# Editing a nanobody against a NIPSNAP family protein

The target was a NIPSNAP family protein from Hyphomicrobiales: MIVEERIYTLQPGKVADYFRIEAEHGADIYLRTMGNVVGIFTTEVGTLNQVIHMVAFDDLADRTRRRQALRADPAWEAYARQVRPMIVHQENRLMVPAPFSPLR

The starting binder was a nanobody of 118 residues: QVQLVESGGGLVQPGGSLRLSCAASGFTFSNAKMNWYRQVPGQGLEWVTSIGRFGSTLYADSVKGRFTVSRDNPKSTVSLQMNSLKPEDTGVYYCMAFDFGRRFSEHWGQGTQVTVSS

Folding the sequences together gives this model.
């Protein structure tokens, strides 16, 4: 198992708009295509204006296959065109669970 | 028990119009994103349009400006008005619901045939 944390920093004040559009048009595609979404979050304290998506994959090949399917989906591209202008910075982490992690 | 039933398909000449309907039951319709997909002969399943829980719409580039999706929450129906139909629009049209309940679930109808032929 590997876990990816994808962090989007948005223009100030855009988190509510981002989540509204995601709830309407992005979340279903993401949940279907990624398979094992751990969660979707925003920051309450710390770095503000962030949206965080966490996904568990079987391995790196599974991640590559699912990411490629997402990018090739016309419904996803139609959604992404609406939210992409809100994003000012993107980063990610690929992580492995500890042997005692509940998620492993 | 969830059911989605498509209707309104048929044979139409190029440039004609059809209105598809999808009747839903067995879940809270107002809590679902509704979608139209089509199976085009010789191709895989193609996304056509979506309408969110609060009524916002997205369209595939190939149908934008010609097709209009709408929903009637009191009647638990989603409709697809298809204008300026082309032979390329021929296919089996499926209604699909993504239910945002406690466990996300995806429900598919059985499809309705649309044939655009001169």
């Amino acid at each position: 198992m590997i876990v990816e944390e994808r962090i989007y920093t948005l223009q100030p004040g855009k988190v509510a708009d981002y989540f509204r559009i995601e709830a309407e048009h992005g979340a279903d595609i993401y949940l279907r295509t990624m398979g094992n979404v751990v969660g979707i979050f925003t920051t309450e304290v710390g770095t503000l204006n962030q949206v965080i998506h966490m996904v568990a994959f079987d391995d790196l090949a599974d991640r590559t296959r699912r990411r490629q399917a997402l990018r090739a989906d016309p419904a996803w591209e139609a959604y992404a065109r609406q939210v992409r202008p809100m994003i000012v910075h993107q980063e990610n982490r690929l992580m492995v669970p500890a042997p005692f992690s509940p998620l492993r | 028990q969830v059911q989605l039933v498509e209707s309104g398909g048929g044979l139409v000449q190029p440039g004609g119009s059809l209105r598809l309907s999808c009747a839903a039951s067995g879940f809270t319709f107002s809590n679902a994103k509704m979608n139209w997909y089509r199976q085009v002969p010789g191709q895989g399943l193609e996304w056509v349009t979506s309408i969110g829980r609060f009524g916002s719409t997205l369209y595939a580039d190939s149908v934008k400006g010609r097709f209009t999706v709408s929903r009637d929450n009191p009647k638990s129906t989603v409709s697809l008005q298809m204008n300026s139909l082309k032979p390329e629009d021929t296919g089996v049209y499926y209604c699909m619901a993504f239910d945002f309940g406690r466990r996300f679930s995806e429900h598919w109808g059985q499809g309705t045939q649309v044939t655009v032929s001169s």

The site was helical, comprising target residues A23, E24, H25, A27, D28, L31 and R32, together with P74, A75, A78, Y79, R81 and Q82. The nanobody's CDR2 loop lay against E24 and H25, its CDR1 reached H25 and D28, and its CDR3 covered the stretch from A27 to R32. Its framework contributed W47, which rested on target P74, A75 and A78, and D61, which formed a salt bridge with target R81.

All structures and binding outcomes here were computed, not measured in the laboratory. Every edit was made in the binder, whose residues are numbered sequentially along the chain rather than by an antibody convention.

## 1. G55->L

The G55->L variant was a poorer predicted binder than the starting design. This CDR2 position only grazed target E24, with either residue, so the contacts did not explain the loss. Glycine permits backbone angles that are unfavorable for leucine, and the loop may have needed that freedom.

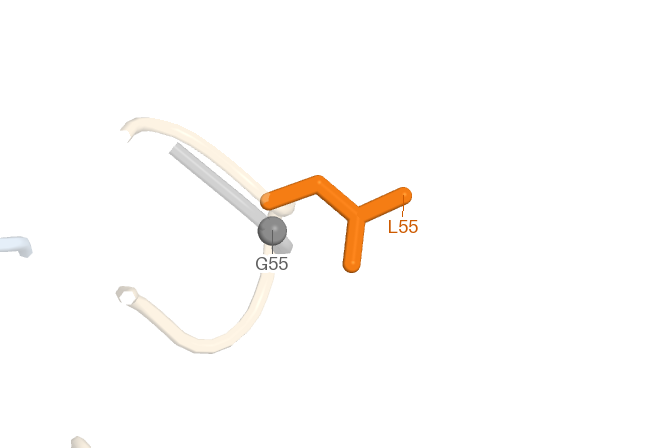
G55->L, with the old side chain gray and the new one orange; target residues, blue in the close-ups, are too distant to be drawn here. The close-ups each come from a single predicted structure, whose polar contacts are dashed; the text follows the consensus of the predictions, so the two can differ.

## 2. S50->A

For S50->A, the predicted effect was negative. Serine and alanine both made only marginal contact with target H25 from the start of CDR2. The missing hydroxyl may have supported the binder's own structure, but the interface offered no clear explanation.

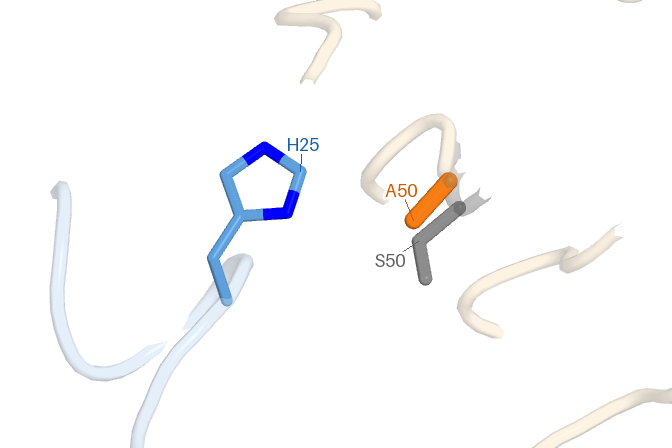
S50->A, shown with target H25.

## 3. S56->D

With S56->D, the modelled interface deteriorated sharply. In CDR2, S56 had hydrogen-bonded to target E24 and H25 through both its backbone and its side chain, whereas the variant could not be placed reliably. Aspartate lacks the hydroxyl donor and brings a negative charge toward E24, so it probably suited this closely bonded spot poorly.

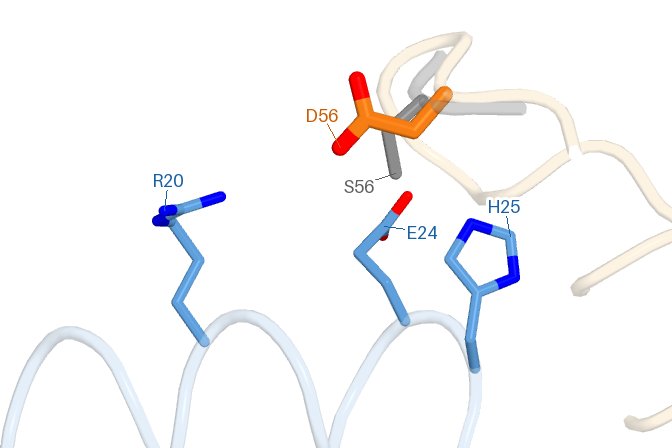
S56->D, shown with target R20, E24 and H25.

## 4. L58->F

The L58->F variant ranked far worse. L58, at the end of CDR2, had nestled among target H25, A78, Y79 and Q82, and no dependable binding pose emerged with phenylalanine. Both residues are hydrophobic, which suggested a problem of shape: a larger, rigid ring may not fit where branched leucine did.

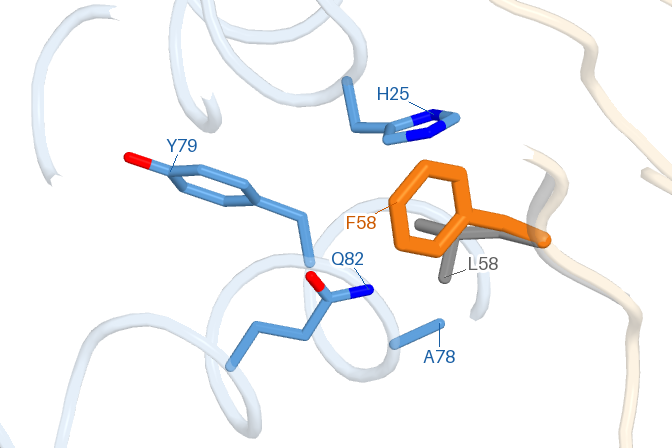
L58->F, laid onto the earlier design's pose, with target H25, A78, Y79 and Q82.

## 5. K33->H

K33->H left predicted binding essentially unchanged. In CDR1, lysine had formed a salt bridge with target D28 and a hydrogen bond to the H25 backbone. Histidine instead bonded to H25 and the E24 backbone, while lying against H25 and D28.

Nearby, binder R53 took up a salt bridge with D28 and a hydrogen bond to the target A23 backbone, while binder S56 lost its side-chain hydrogen bonds. Gains and losses apparently balanced, and the starting sequence remained the best design so far.

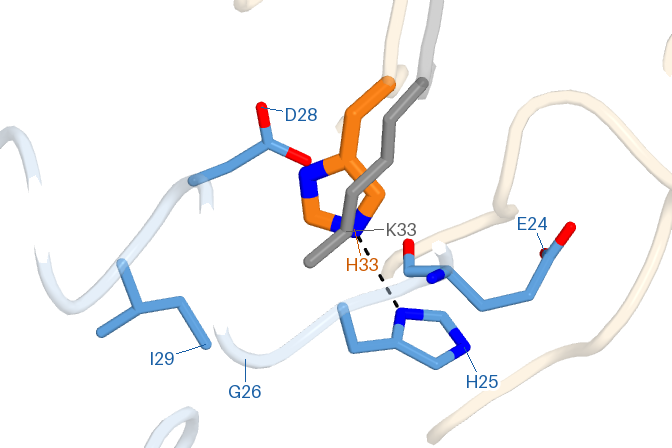
K33->H, shown with target E24, H25, G26, D28 and I29.

## 6. R53->M

R53->M produced a large predicted loss. The backbone of this CDR2 arginine had hydrogen-bonded to target E24, but the variant had no trustworthy pose. Methionine keeps the backbone and much of the length while removing the charge, so attraction to the acidic E24 and D28 may have mattered.

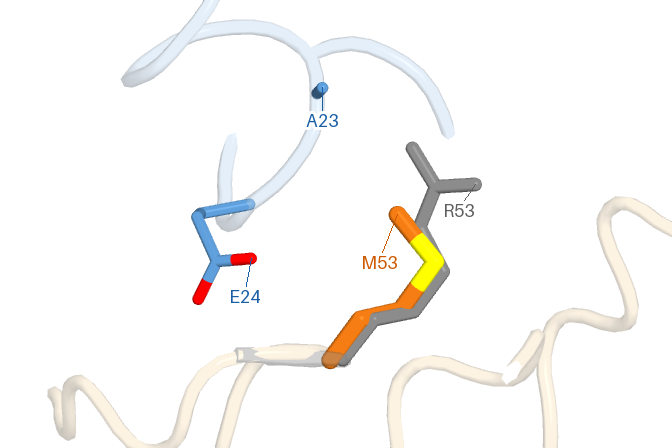
R53->M, shown with target A23 and E24.

## 7. S50->P

The predicted effect of S50->P was strongly negative. Serine had scarcely reached target H25, and with proline the model could not settle on a binding arrangement. Proline removes a backbone hydrogen-bond donor and may have distorted the strand leading into CDR2. Like alanine, it also lacks serine's hydroxyl.

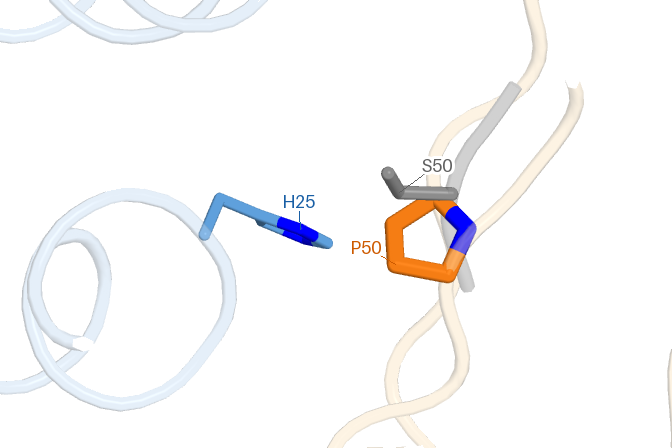
S50->P, shown with target H25.

## 8. G52->R

G52->R gave a much poorer predicted binder. This CDR2 glycine had just brushed target E24 and H25, and the arginine variant's position was uncertain. Although a positive charge might seem to suit E24, there was probably no room for a long side chain.

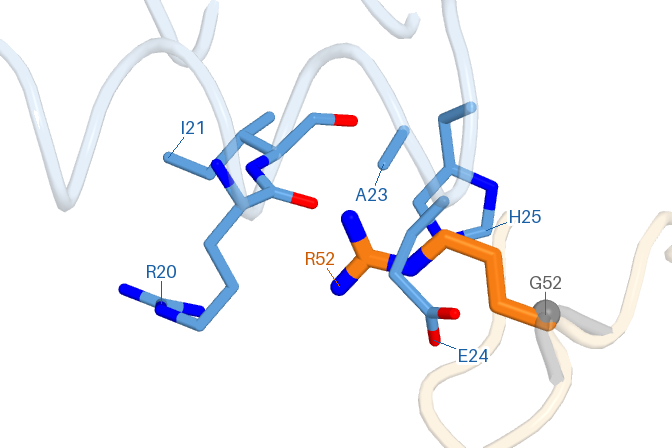
G52->R, laid onto the earlier design's pose, with target R20, I21, A23, E24 and H25.

## 9. F54->H

The F54->H variant ranked about level with the starting design and was not kept. Like phenylalanine, histidine lay against target E24 and hydrogen-bonded to it through the backbone. This CDR2 position evidently did not require a hydrophobic ring.

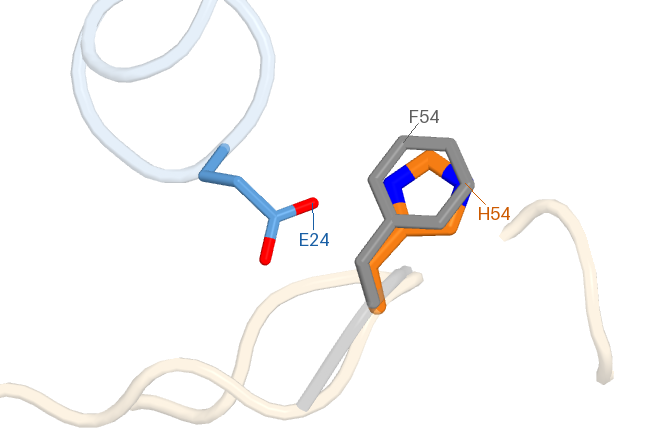
F54->H, shown with target E24.

## 10. R53->Q

After R53->Q, the modelled interface deteriorated severely. No reliable pose remained to replace the one in which R53 bonded to target E24. Glutamine is polar but neutral, so hydrogen-bonding ability alone seemed unable to stand in for arginine's charge and reach.

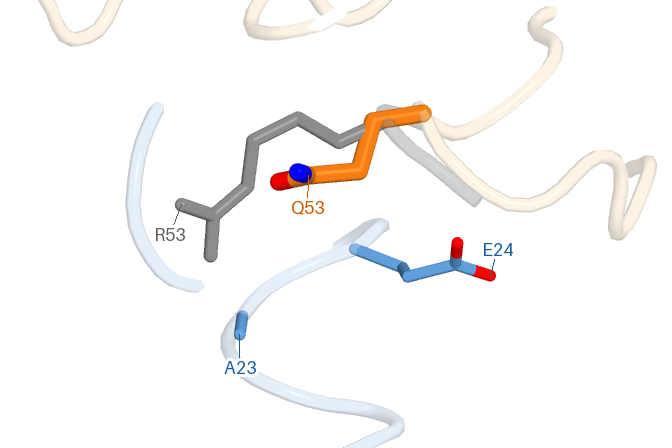
R53->Q, shown with target A23 and E24.

## 11. G52->H

G52->H also ranked far worse. Glycine's light contact with target E24 and H25 gave way to an ill-defined complex. Histidine is shorter than arginine and mostly uncharged, so their shared outcome pointed to bulk, or to lost backbone flexibility, as the likely cause.

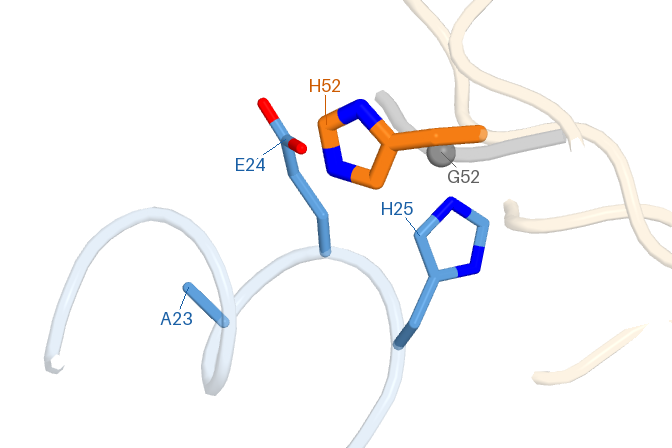
G52->H, shown with target A23, E24 and H25.

## 12. F98->L

The predicted effect of F98->L was neutral, and phenylalanine stayed. Both side chains rested against target D28 from CDR3. A smaller nonpolar residue could apparently supply this contact, with no evident advantage.

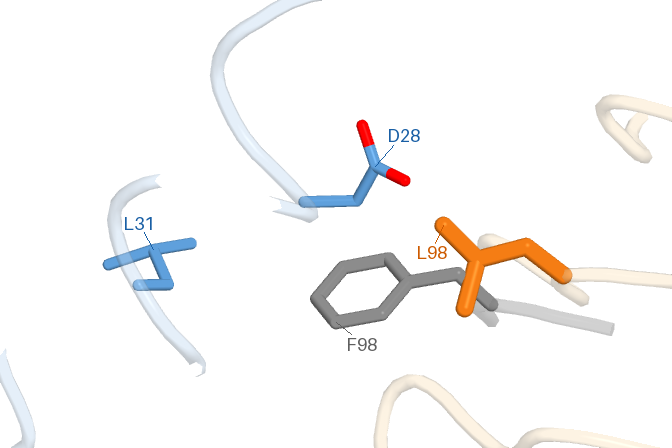
F98->L, shown with target D28 and L31.

## 13. F54->E

The F54->E variant was a better predicted binder and became the best design so far. Glutamate preserved both the packing against target E24 and the backbone hydrogen bond to it, but also placed two negative charges close together.

The contacts therefore did not account for the gain. Since phenylalanine, histidine and glutamate all kept the same bond, the backbone probably did much of the work here, leaving the side chain fairly free to vary.

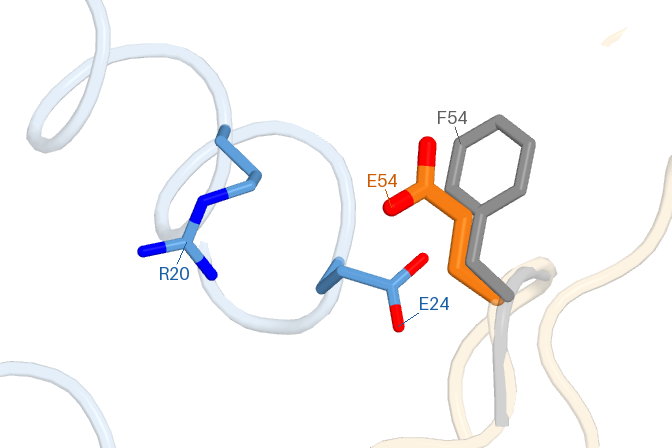
F54->E, shown with target R20 and E24.

## 14. F104->Y

Added to the E54 design, F104->Y made no appreciable difference to the ranking and was not retained. Either CDR3 ring packed against target L31, and the added hydroxyl found no partner on the target. Binder G55 gained a backbone hydrogen bond to target E24 without a net predicted benefit.

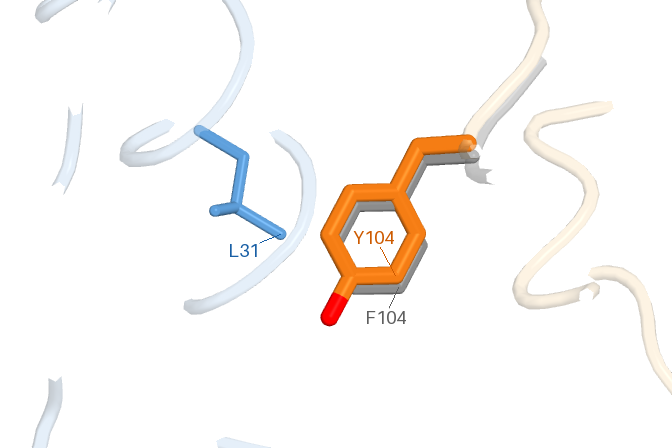
F104->Y, shown with target L31.

## 15. K33->S

With K33->S, the modelled interface improved, and the variant carrying S33 and E54 became the best design so far. Serine gave up lysine's salt bridge with target D28 and its bond to the H25 backbone, but hydrogen-bonded to D28 and stayed in close contact with it.

Binder N35 now bonded to D28 too, while binder G55 gained a backbone bond to target E24 and binder S56 packed against that residue. The like-charge approach of binder E54 to E24 disappeared, as did the salt bridge from binder E106 to target R32. A small polar residue may have let the surfaces settle together in a way that bulkier lysine and histidine did not.

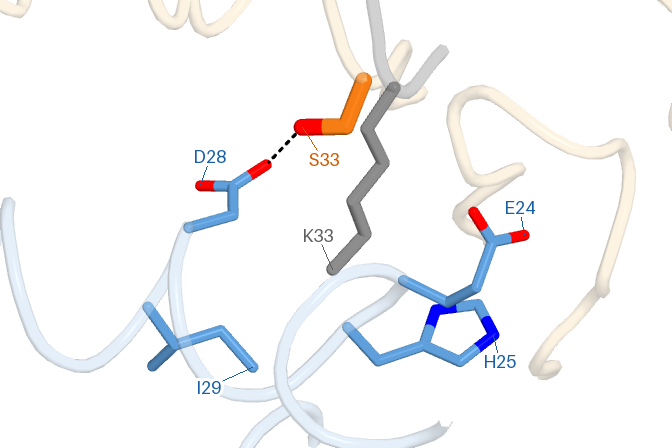
K33->S, shown with target E24, H25, D28 and I29.

## 16. T57->Y

T57->Y brought a large predicted loss relative to the S33 and E54 design. Both residues made only slight contact with target H25, so the effect seemed indirect, perhaps through a shift of CDR2.

Binder N35 lost its bond to target D28, and binder G55 and S56 lost the contacts they had just gained with target E24. Binder K64 also came near the like-charged target R81. A restored salt bridge from binder E106 to target R32 and new packing of binder F104 on D28 did not compensate.

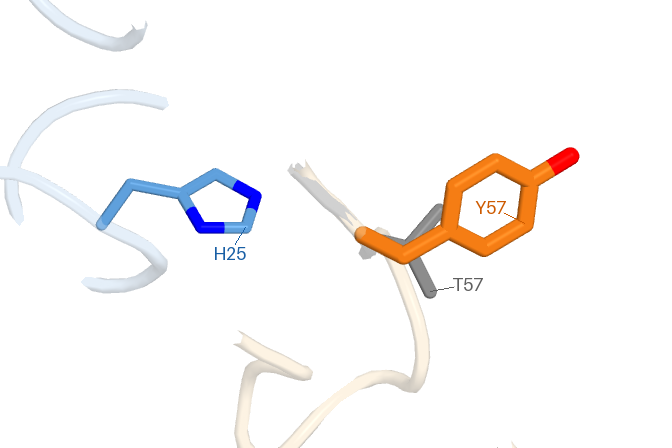
T57->Y, shown with target H25.

## 17. R53->S

R53->S yielded a far poorer predicted binder. In the best design so far, R53 hydrogen-bonded to the target A23 backbone and, through its own backbone, to E24. The serine variant could not be positioned with confidence. Three neutral replacements had now fared similarly, suggesting a need for arginine's long, positively charged side chain.

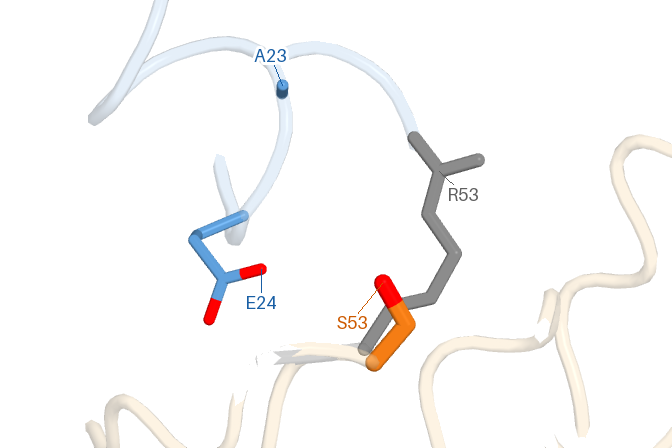
R53->S, laid onto the earlier design's pose, with target A23 and E24.

## 18. F98->Y

The F98->Y variant ranked worse. By now F98 packed against target D28, L31 and R32; tyrosine added a hydrogen bond to R32 but lost L31.

Binder N35 lost its bond to D28, binder M96 left R32, and binder F100 moved from target A27 to L31. Binder R53 gained a salt bridge and binder F104 gained packing, both with D28. Given that leucine had been tolerated earlier, the hydroxyl may have displaced a well-fitted nonpolar cluster.

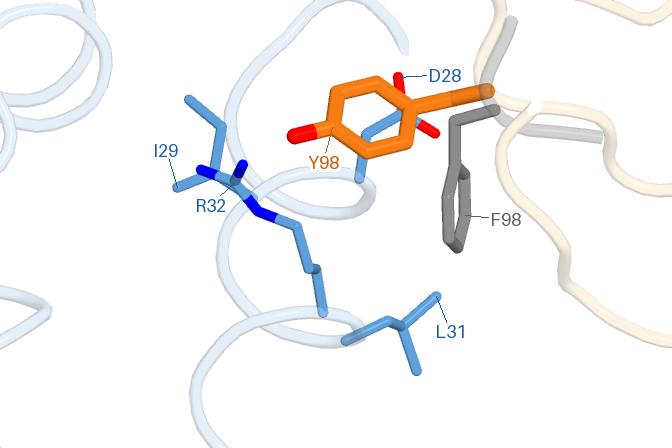
F98->Y, shown with target D28, I29, L31 and R32.

## 19. S56->Q

For S56->Q, the predicted effect was heavily negative. S56 had packed against target E24 and H25, bonding to both through its backbone and to H25 through its hydroxyl. Glutamine left no credible pose. Because it is neutral, charge alone could not explain both replacements tried here, and serine's small size and hydroxyl were the likelier requirements.

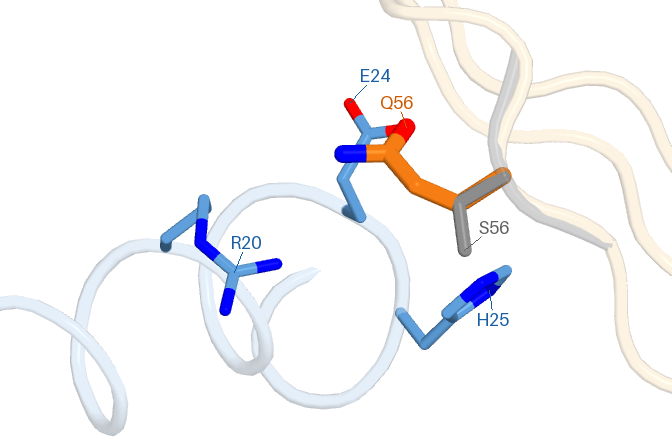
S56->Q, laid onto the earlier design's pose, with target R20, E24 and H25.

## The final design

The best design overall carried F54->E and K33->S: QVQLVESGGGLVQPGGSLRLSCAASGFTFSNASMNWYRQVPGQGLEWVTSIGREGSTLYADSVKGRFTVSRDNPKSTVSLQMNSLKPEDTGVYYCMAFDFGRRFSEHWGQGTQVTVSS

It ranked far better than the starting design, and its interface was predicted with confidence.

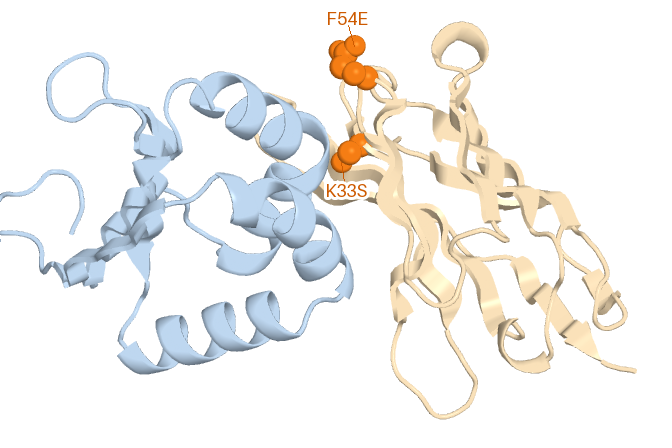
The final complex, with the target pale blue, the binder pale orange and the side chains that differ from the start as orange spheres.

## What the target wants from a binder

The predictions favored a close-fitting CDR2 whose backbone, from positions 53 to 56, hydrogen-bonded to target E24. Binder position 53 favored arginine, and position 56 a small serine that also bonded to target H25. Position 54 was more permissive, with glutamate ranking best. At target D28, the preferred partners were the short, neutral, polar side chains of binder S33 and N35.

Hydrophobic contacts completed the modelled interface. Binder L58 fitted against target H25, A78 and Y79, while binder F98, F100 and F104 covered A27, D28, L31 and R32. Leucine at 98 and tyrosine at 104 were tolerated. The contacts of binder W47 and D61 persisted, although neither residue was varied.

The predictions argued against neutralizing binder R53, enlarging G52, G55, S56, T57 or L58, replacing S50 with alanine or proline, and adding a hydroxyl to F98. Overall, they favored a snug fit around target E24, H25 and D28 over larger side chains or extra salt bridges.